# Changing a nanobody against an AbiEii/AbiGii family toxin

The target is a nucleotidyl transferase of the AbiEii/AbiGii toxin family, from Enterobacterales: MVIPIRWSCVKTLNEVMCDKLVSLVATTKYIRYRDLWDLPWLIQQNATYDIDLIRKKIQDYRIPNYDDLLAQRIQSIDRVVGDGSFSAEMRRFLPQAVFDRTLGREAFSQYLSSELKALLSALQQALKGEGGKVPFVM

The starting nanobody, numbered sequentially along the chain: QVQLQESGGGLVQPGGSLRLSCAASGFTNDIYLMRWYRQAPGEEREFVAFIHDFFETINYADSVKGRFTISRDNGKNTLYLQMNSLKPEDTAVYFCVARDVGGNDSWGQGTQVTVSS

Modelled complex:
């Protein structure tokens, strides 16, 4: 059943994706485990991001070291995806059948790691020199 | 060796139907994303549909919604594309594409679909 969209203060999926790409990288006090799930899901919903919007959000939130944080996040993806805290956090919210076919399988962790590294690496490359164009397409 | 073999293409009149199949074999990693793409002469490859194993999501290009149905068998070794209400603009080579959990894409050789009166 398709639920009609109601107009309110609702972000587009593309803007949500931009927000999560900024926050997953820039939040250092804890790991945003929900974003590890949400970003691959957003790709499946045909969300894309505008590199200019990401640059604007980085400037607006005053994250001058974002490039360094992005490199650190890329290096840490395998560890945080494989962390038992990730599975424990998501188990509280996911129906058991959904958990069993995803986080209950090692193949899902491999998928998440590959997908997130590809997404973040494409963002890194776009920020280094490709201007307002992003070649990432699903 | 990784192999994807499409079949079921052919010549059909406008309004007709075809069912494409893609047999997958030789994969060592789990396949989580199966897709159909198509390419008309002189055009770039165009996304048609996907089926995602983990999220159990199915999606279609706007141009085929309501006319095409992606599915796969219970063993998950064969991917299908049921194409109904075919139009001349559906004429293309149709490709099966599989993505494994390591992020590697494998492409089939393609099967020709021609919709012509």
């Amino acid at each position: 059943m398709v639920i009609p969209i109601r107009w309110s203060c609702v972000k587009t999926l593309n803007e949500v994706m931009c927000d999560k790409l900024v926050s997953l990288v820039a939040t250092t006090k804890y790991i945003r485990y929900r974003d590890l799930w949400d970003l691959p899901w957003l790709i499946q919903q045909n969300a894309t991001y505008d590199i200019d919007l990401i640059r604007k959000k980085i400037q607006d939130y005053r994250i001058p070291n974002y490039d360094d944080l992005l490199a650190q996040r890329i290096q840490s993806i395998d560890r945080v995806v494989g962390d038992g805290s990730f599975s424990a956090e998501m188990r509280r919210f996911l129906p058991q059948a959904v958990f069993d076919r995803t986080l209950g399988r090692e193949a899902f962790s491999q998928y998440l790691s590959s997908e997130l590294k590809a997404l973040l690496s494409a963002l890194q490359q776009a920020l280094k020199g490709e201007g307002g164009k992003v070649p990432f397409v699903m | 060796q990784v192999q994807l073999q499409e079949s079921g293409g052919g010549l059909v009149q406008p309004g007709g139907s075809l069912r494409l199949s893609c047999a997958a074999s030789g994969f060592t990693n789990d396949i989580y994303l199966m897709r159909w793409y198509r390419q008309a002469p002189g055009e770039e490859r165009e996304f048609v549909a996907f089926i995602h194993d983990f999220f159990e999501t199915i999606n279609y290009a706007d141009s085929v919604k309501g006319r095409f149905t992606i599915s796969r068998d219970n063993g998950k070794n064969t991917l299908y594309l049921q194409m109904n209400s075919l139009k001349p603009e559906d004429t293309a080579v149709y490709f099966c594409v599989a993505r494994d959990v390591g992020g590697n894409d494998s492409w089939g050789q393609g099967t020709q679909v021609t919709v012509s009166s």

All structures here are modelled, so every effect on binding is a prediction, not a measurement.

Trial 1. R99S and G103S change CDR3 of the starting design, our first reference. R99 rests against target M138, and G103 grazes target S114. In this variant, the predicted bond with the target is weaker than in the reference. S103 gains a hydrogen bond to S114, but S99 makes no lasting contact, probably because serine lacks arginine's reach. The reference stays.

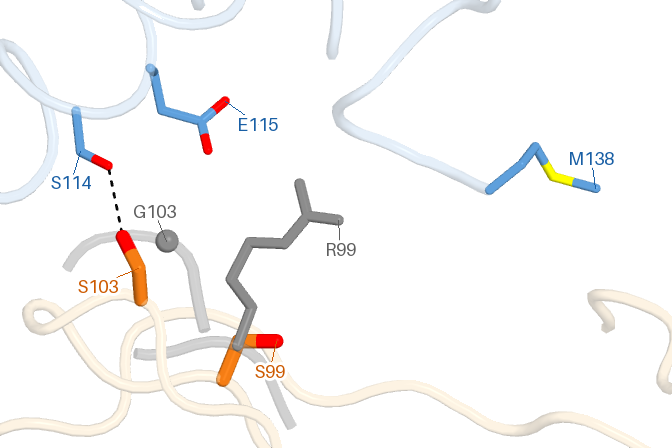
R99S and G103S near target S114, E115 and M138, with old side chains gray, new ones orange and target residues blue. In every panel, a dashed line is a polar contact in that particular model; the text follows the consensus of the predictions, so the two can differ.

Trial 2. D53E lengthens a CDR2 acid paired with target R105, and V101I enlarges a CDR3 residue lying against target A107, Q110 and Y111. This form of the binder is predicted to grip about as tightly as the reference. Both residues keep their partners, and binder N59 adds a hydrogen bond to the backbone of target Q44. The extra carbons seem tolerated, but neither change is kept.

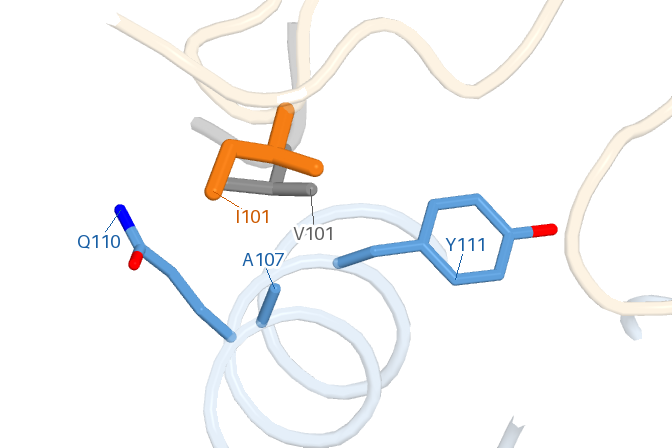
V101I beside target A107, Q110 and Y111.

Trial 3. H52W and F54L are both in CDR2. H52 touches target Q44 and hydrogen-bonds to target Y111. F54 contacts target T102, R105, A107, F108 and Y111, and its backbone bonds to target R101. Next to the reference, the variant is predicted to bind far worse, and it is dropped. The model finds no reliable placement for it. Tryptophan may crowd the histidine's site, or leucine may cover too little of the phenylalanine's.

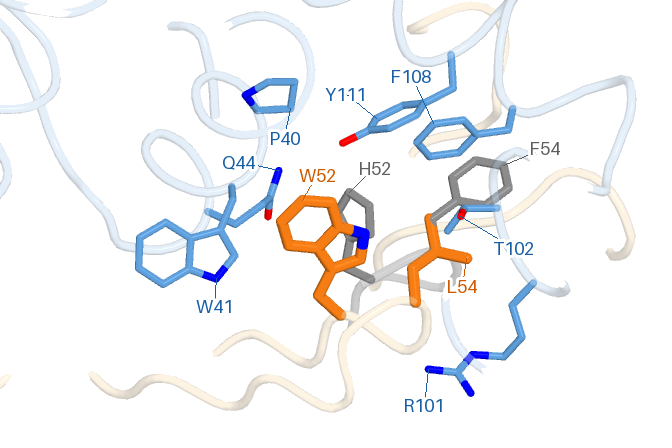
F54L and H52W among target P40, W41, Q44, R101, F108 and Y111.

Trial 4. D30E changes a CDR1 acid that pairs with target R105 and touches A107, while N59Y changes a CDR2 residue that only brushes target Q44 and N46. With both introduced, binding is expected to improve. E30 keeps its contacts, and Y59 reaches target M138. Binder F50 picks up target V137 and binder T57 bonds to Q44, although binder F54 leaves R105. A ring against methionine is a plausible gain, but E30 may contribute too. This becomes the reference.

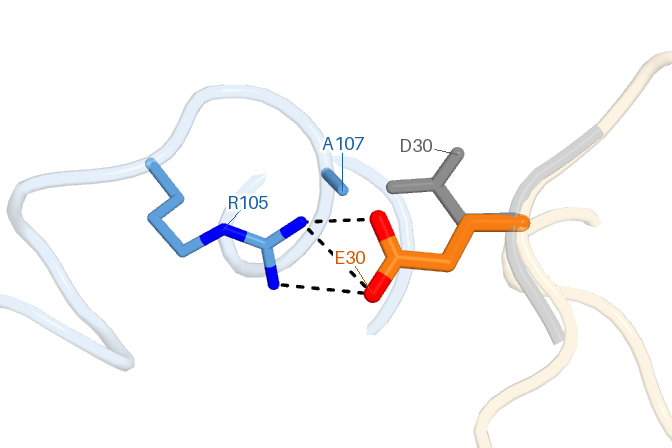
D30E beside target R105 and A107.

Trial 5. E56G removes a CDR2 salt bridge to target R101, and Y59N reverts the tyrosine lying on target M138. In this model, the pair appears to leave the binder worse at binding. G56 has no stable partner, and N59 again just skims target Q44 and N46. Losing either the charge pair or the ring could explain it. The reference stands.

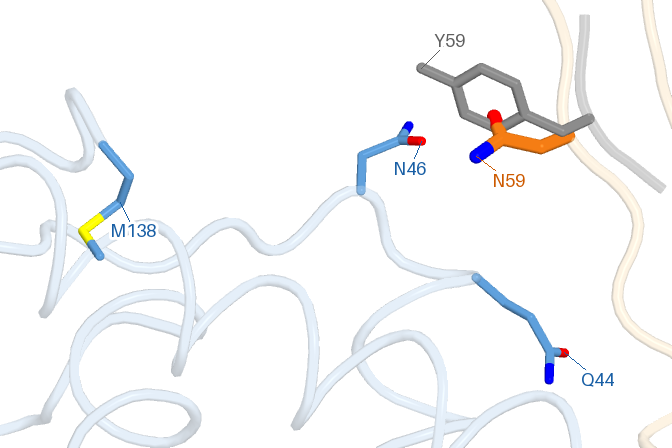
Y59N near target Q44, N46 and M138.

Trial 6. F50L and F55L replace two CDR2 rings. F50 lies against target Q44, V137 and M138, while F55 sits among target W37, P40, W41, Q44, F108 and Y111. The variant's computed bond with the target is much weaker than the reference's, so it is discarded. L50 hardly reaches Q44, and L55 keeps only W41 and Q44. Binder Y32 and R99 gain polar links to target E115, but these apparently cannot replace the lost hydrophobic packing.

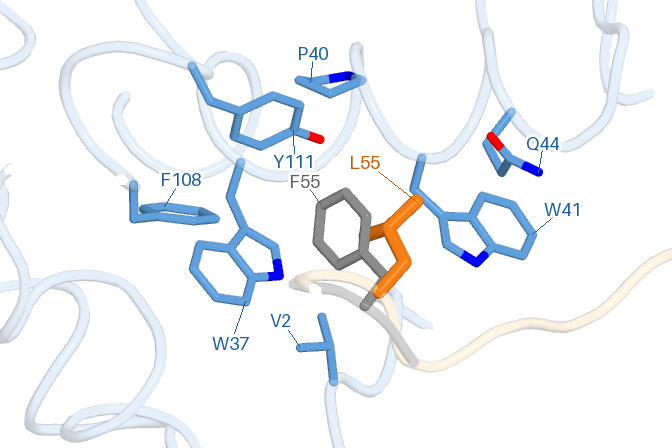
F55L among target W37, P40, W41, Q44, F108 and Y111.

Trial 7. F54Q changes the ring against target A107, F108 and Y111, and R99W changes an arginine now only grazing target F136. This form is predicted to grip far less tightly and is not kept. It has no dependable bound structure. A polar amide probably suits that hydrophobic patch poorly, though the bulky tryptophan could also interfere.

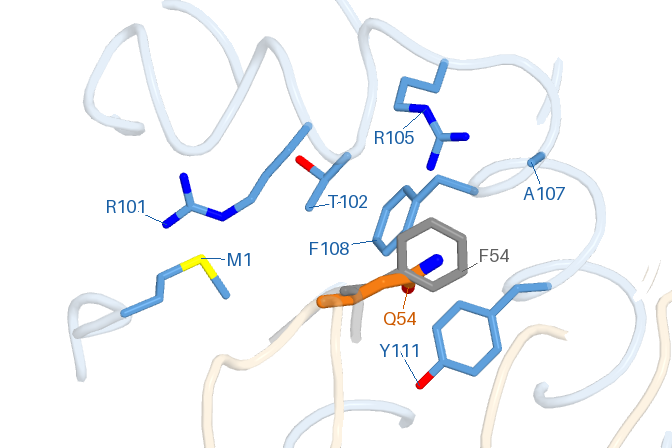
F54Q, overlaid on the reference's pose, near target R101, R105, A107, F108 and Y111.

Trial 8. Y32F and L33F alter neighbors in CDR1 that touch target Y111 and V137, respectively. Compared with the reference, the variant binds far worse in the prediction, and we leave it behind. Its position on the target is uncertain. The missing hydroxyl may matter, since Y32 bonds to target E115 in some models, or F33 may be too large.

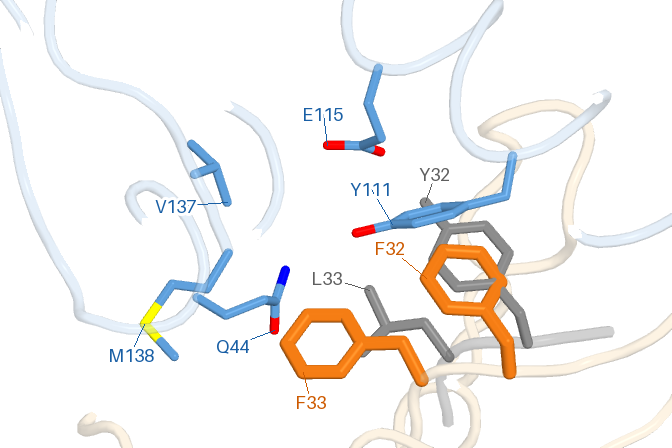
Y32F and L33F near target Y111, E115, V137 and M138.

Trial 9. F50H changes the ring on target Q44, V137 and M138, and F54R changes the one on target A107, F108 and Y111. If both go in, binding is expected to weaken sharply. No convincing complex emerges, and the reference stays. Both changes put polar groups against largely nonpolar surfaces, and R54 would also bring positive charge near target R101 and R105.

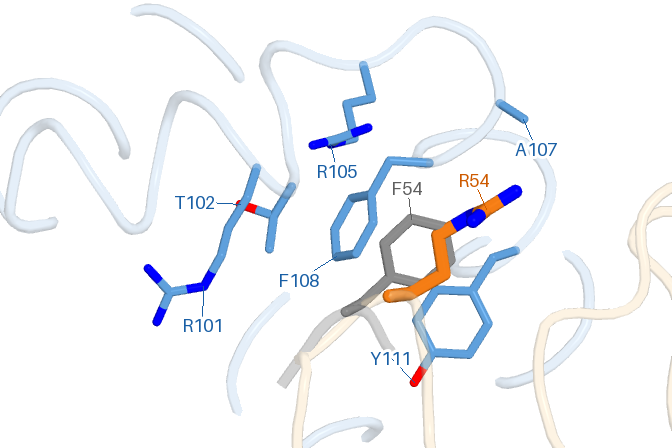
F54R near target R101, R105, A107, F108 and Y111.

Trial 10. F55V shrinks the residue in the target's aromatic cluster around W37, W41, F108 and Y111. V101I comes with it, at the site touching target A107, Q110 and Y111. The modelled binder comes out much worse at binding and is rejected. No pose can be trusted. V101I was tolerated in trial 2, so the likelier cause is valine underfilling the cluster.

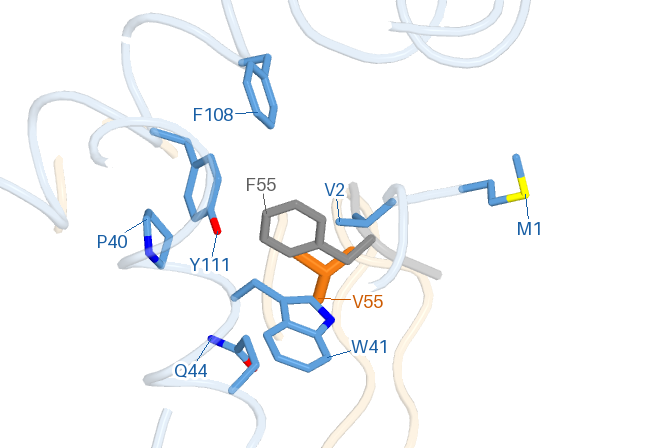
F55V near target P40, W41, Q44, F108 and Y111.

Trial 11. T57S and Y59F each trim a CDR2 side chain. T57 both touches and hydrogen-bonds to target Q44, and Y59 lies on target M138. The predicted bond is about as strong as in the reference. S57 keeps the hydrogen bond, while F59 leaves M138 and just brushes target Q45. Binder L33 and F50 lose target V137, but framework Y37 gains a bond to the M138 backbone, which may compensate. Neither change carries forward.

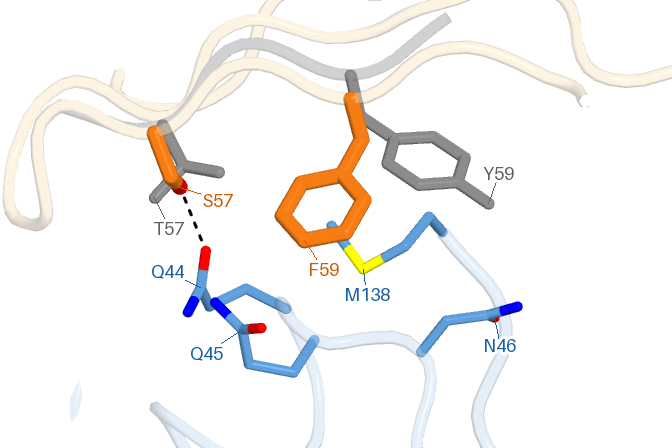
T57S and Y59F near target Q44, Q45, N46 and M138.

Trial 12. Y59H swaps the ring on target M138, and G102R adds a side chain to a CDR3 residue whose backbone bonds to target S114. This form is predicted to grip more tightly. H59 still lies on M138, and R102 keeps the same backbone bond, so the contacts don't explain the gain or show which change supplies it. This is the new reference.

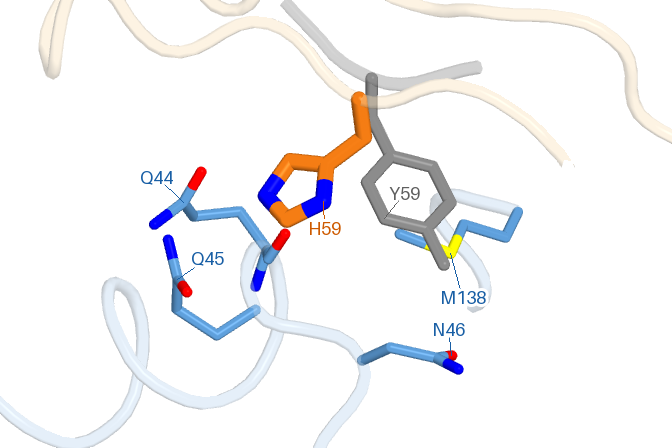
Y59H near target Q44, Q45, N46 and M138.

Trial 13. F54L returns with H59T. F54 covers target A107, F108 and Y111 and bonds through its backbone to target R101, while H59 touches target M138. Next to the reference, predicted binding is far worse, so both are dropped. The model cannot settle on a binding mode. Every replacement of F54 so far has ended this way, which suggests its ring matters, although each came with a second change.

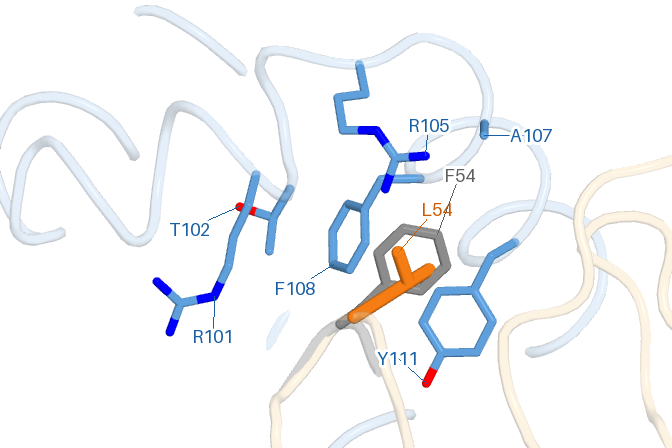
F54L near target R101, R105, A107, F108 and Y111.

Trial 14. H59Q changes the contact with target M138, and R99Y changes an arginine now bonded to the backbone of target F136. With these introduced, binding is expected to fall steeply. Q59 bonds to target Q45 and Y99 lies on M138, while binder R35, V101 and G103 add hydrogen bonds. However, binder F47 loses M138 and binder T57 loses target Q44. The new bonds apparently don't repay the disturbed fit, and the reference holds.

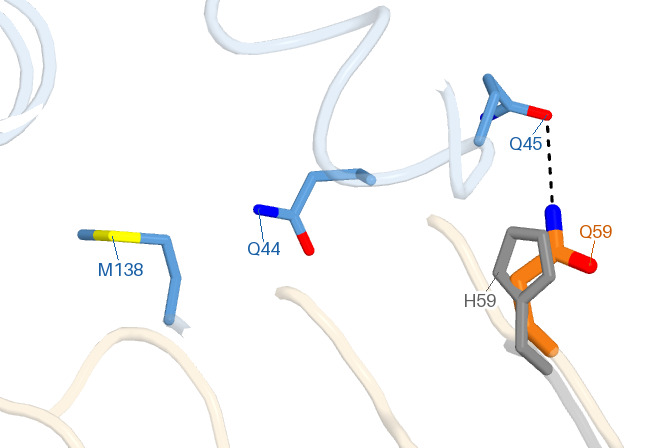
H59Q near target Q44, Q45 and M138.

Trial 15. R35K changes a CDR1 residue that skims target F136 and V137, and H59T again replaces the ring on target M138. In this model, the pair leaves the binder worse at binding, and it is not kept. K35 touches M138 and bonds to its backbone, but T59 holds no contact, perhaps being too short. The drop is milder than in trial 13, which points toward F54L as the larger problem there.

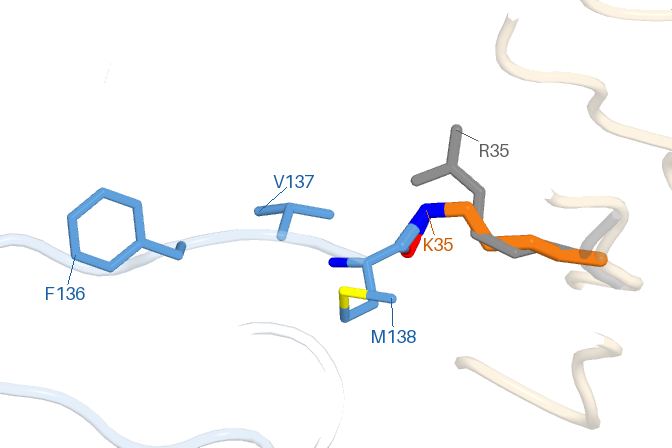
R35K beside target F136, V137 and M138.

Trial 16. H59F changes the ring on target M138, and V101P changes the valine on target A107, Q110 and Y111. The variant's predicted bond is much weaker, so the reference stays. F59 touches M138 and target N46, and P101 keeps the valine's partners while adding a backbone bond to Y111. Binder Y32 and R35 gain hydrogen bonds, but binder E30 loses its salt bridge to target R105. F59 was tolerated in trial 11, so proline's rigidity is the likelier cause.

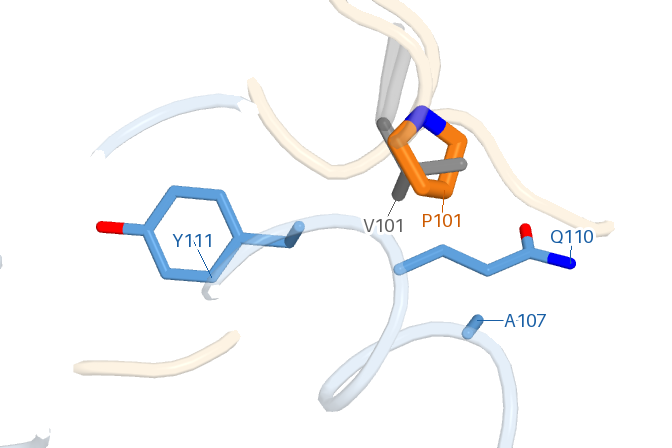
V101P beside target A107, Q110 and Y111.

Trial 17. Y32I replaces the ring against target Y111, and R35I replaces the arginine grazing target F136 and V137. This form's computed grip is far looser, and it is discarded. The complex cannot be modelled with confidence. Isoleucine offers neither tyrosine's flat face nor arginine's charge and length, and either loss might matter.

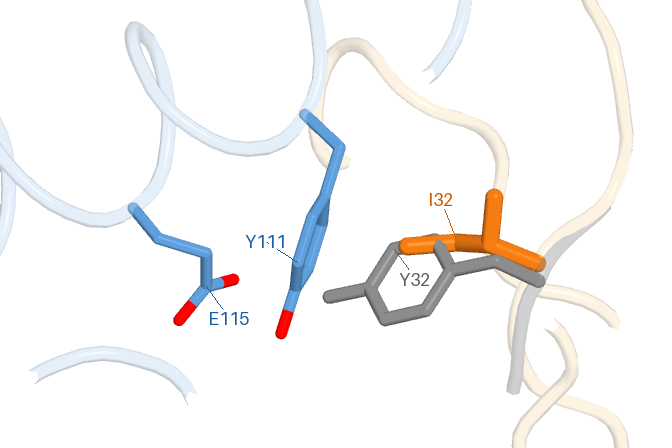
Y32I near target Y111 and E115.

Trial 18. E56D shortens the acid paired with target R101, and V101E puts a charge against target A107, Q110 and Y111. Against the reference, the variant is predicted to bind far worse and is dropped. D56 hardly reaches R101, and E101 trades packing on Y111 for a backbone bond. Binder H59 gains target N46, but binder T57 loses target Q44. Aspartate seems too short, and glutamate probably suits the largely nonpolar site poorly.

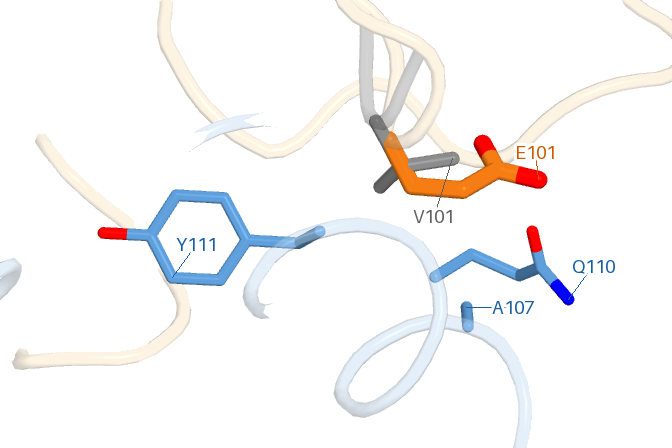
V101E beside target A107, Q110 and Y111.

The best design is the one from trial 12. It differs from the start by D30E, N59H and G102R, is predicted to bind far better, and has a confidently modelled interface: QVQLQESGGGLVQPGGSLRLSCAASGFTNEIYLMRWYRQAPGEEREFVAFIHDFFETIHYADSVKGRFTISRDNGKNTLYLQMNSLKPEDTAVYFCVARDVRGNDSWGQGTQVTVSS

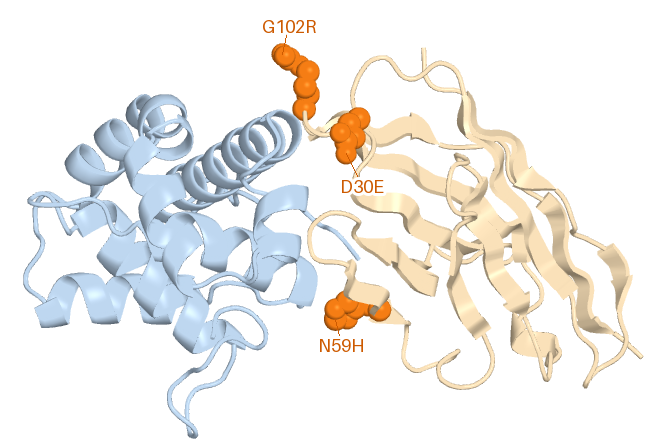
The final complex, with the target pale blue, the binder pale orange and side chains that differ from the start as orange spheres.

So what does this target want? Since changes came in pairs, each single-position preference is an inference. Above all, the predictions favor an aromatic CDR2 against the target's helices: F54 on target A107, F108 and Y111, and F55 on target W37, P40, W41 and Y111. Binder H52 and Y32 also meet Y111, and F50 spans target Q44, V137 and M138.

Around that core, they favor acids facing the target's arginines, with binder E30 at R105 and binder E56 at R101. Binder position 57 suits a small hydroxyl side chain that bonds to target Q44, and position 101 suits valine or isoleucine. Near the target's C-terminal tail, they favor histidine or tyrosine at binder position 59 and keeping R99. Binder R102 belongs to the best design, though its observed role in the model is only a backbone bond to target S114.

The predictions argue against shrinking the core rings or making them polar, shortening or removing E56, and putting proline or an acid at binder position 101. Extra hydrogen bonds at the edges repeatedly fail to make up for lost packing or salt bridges.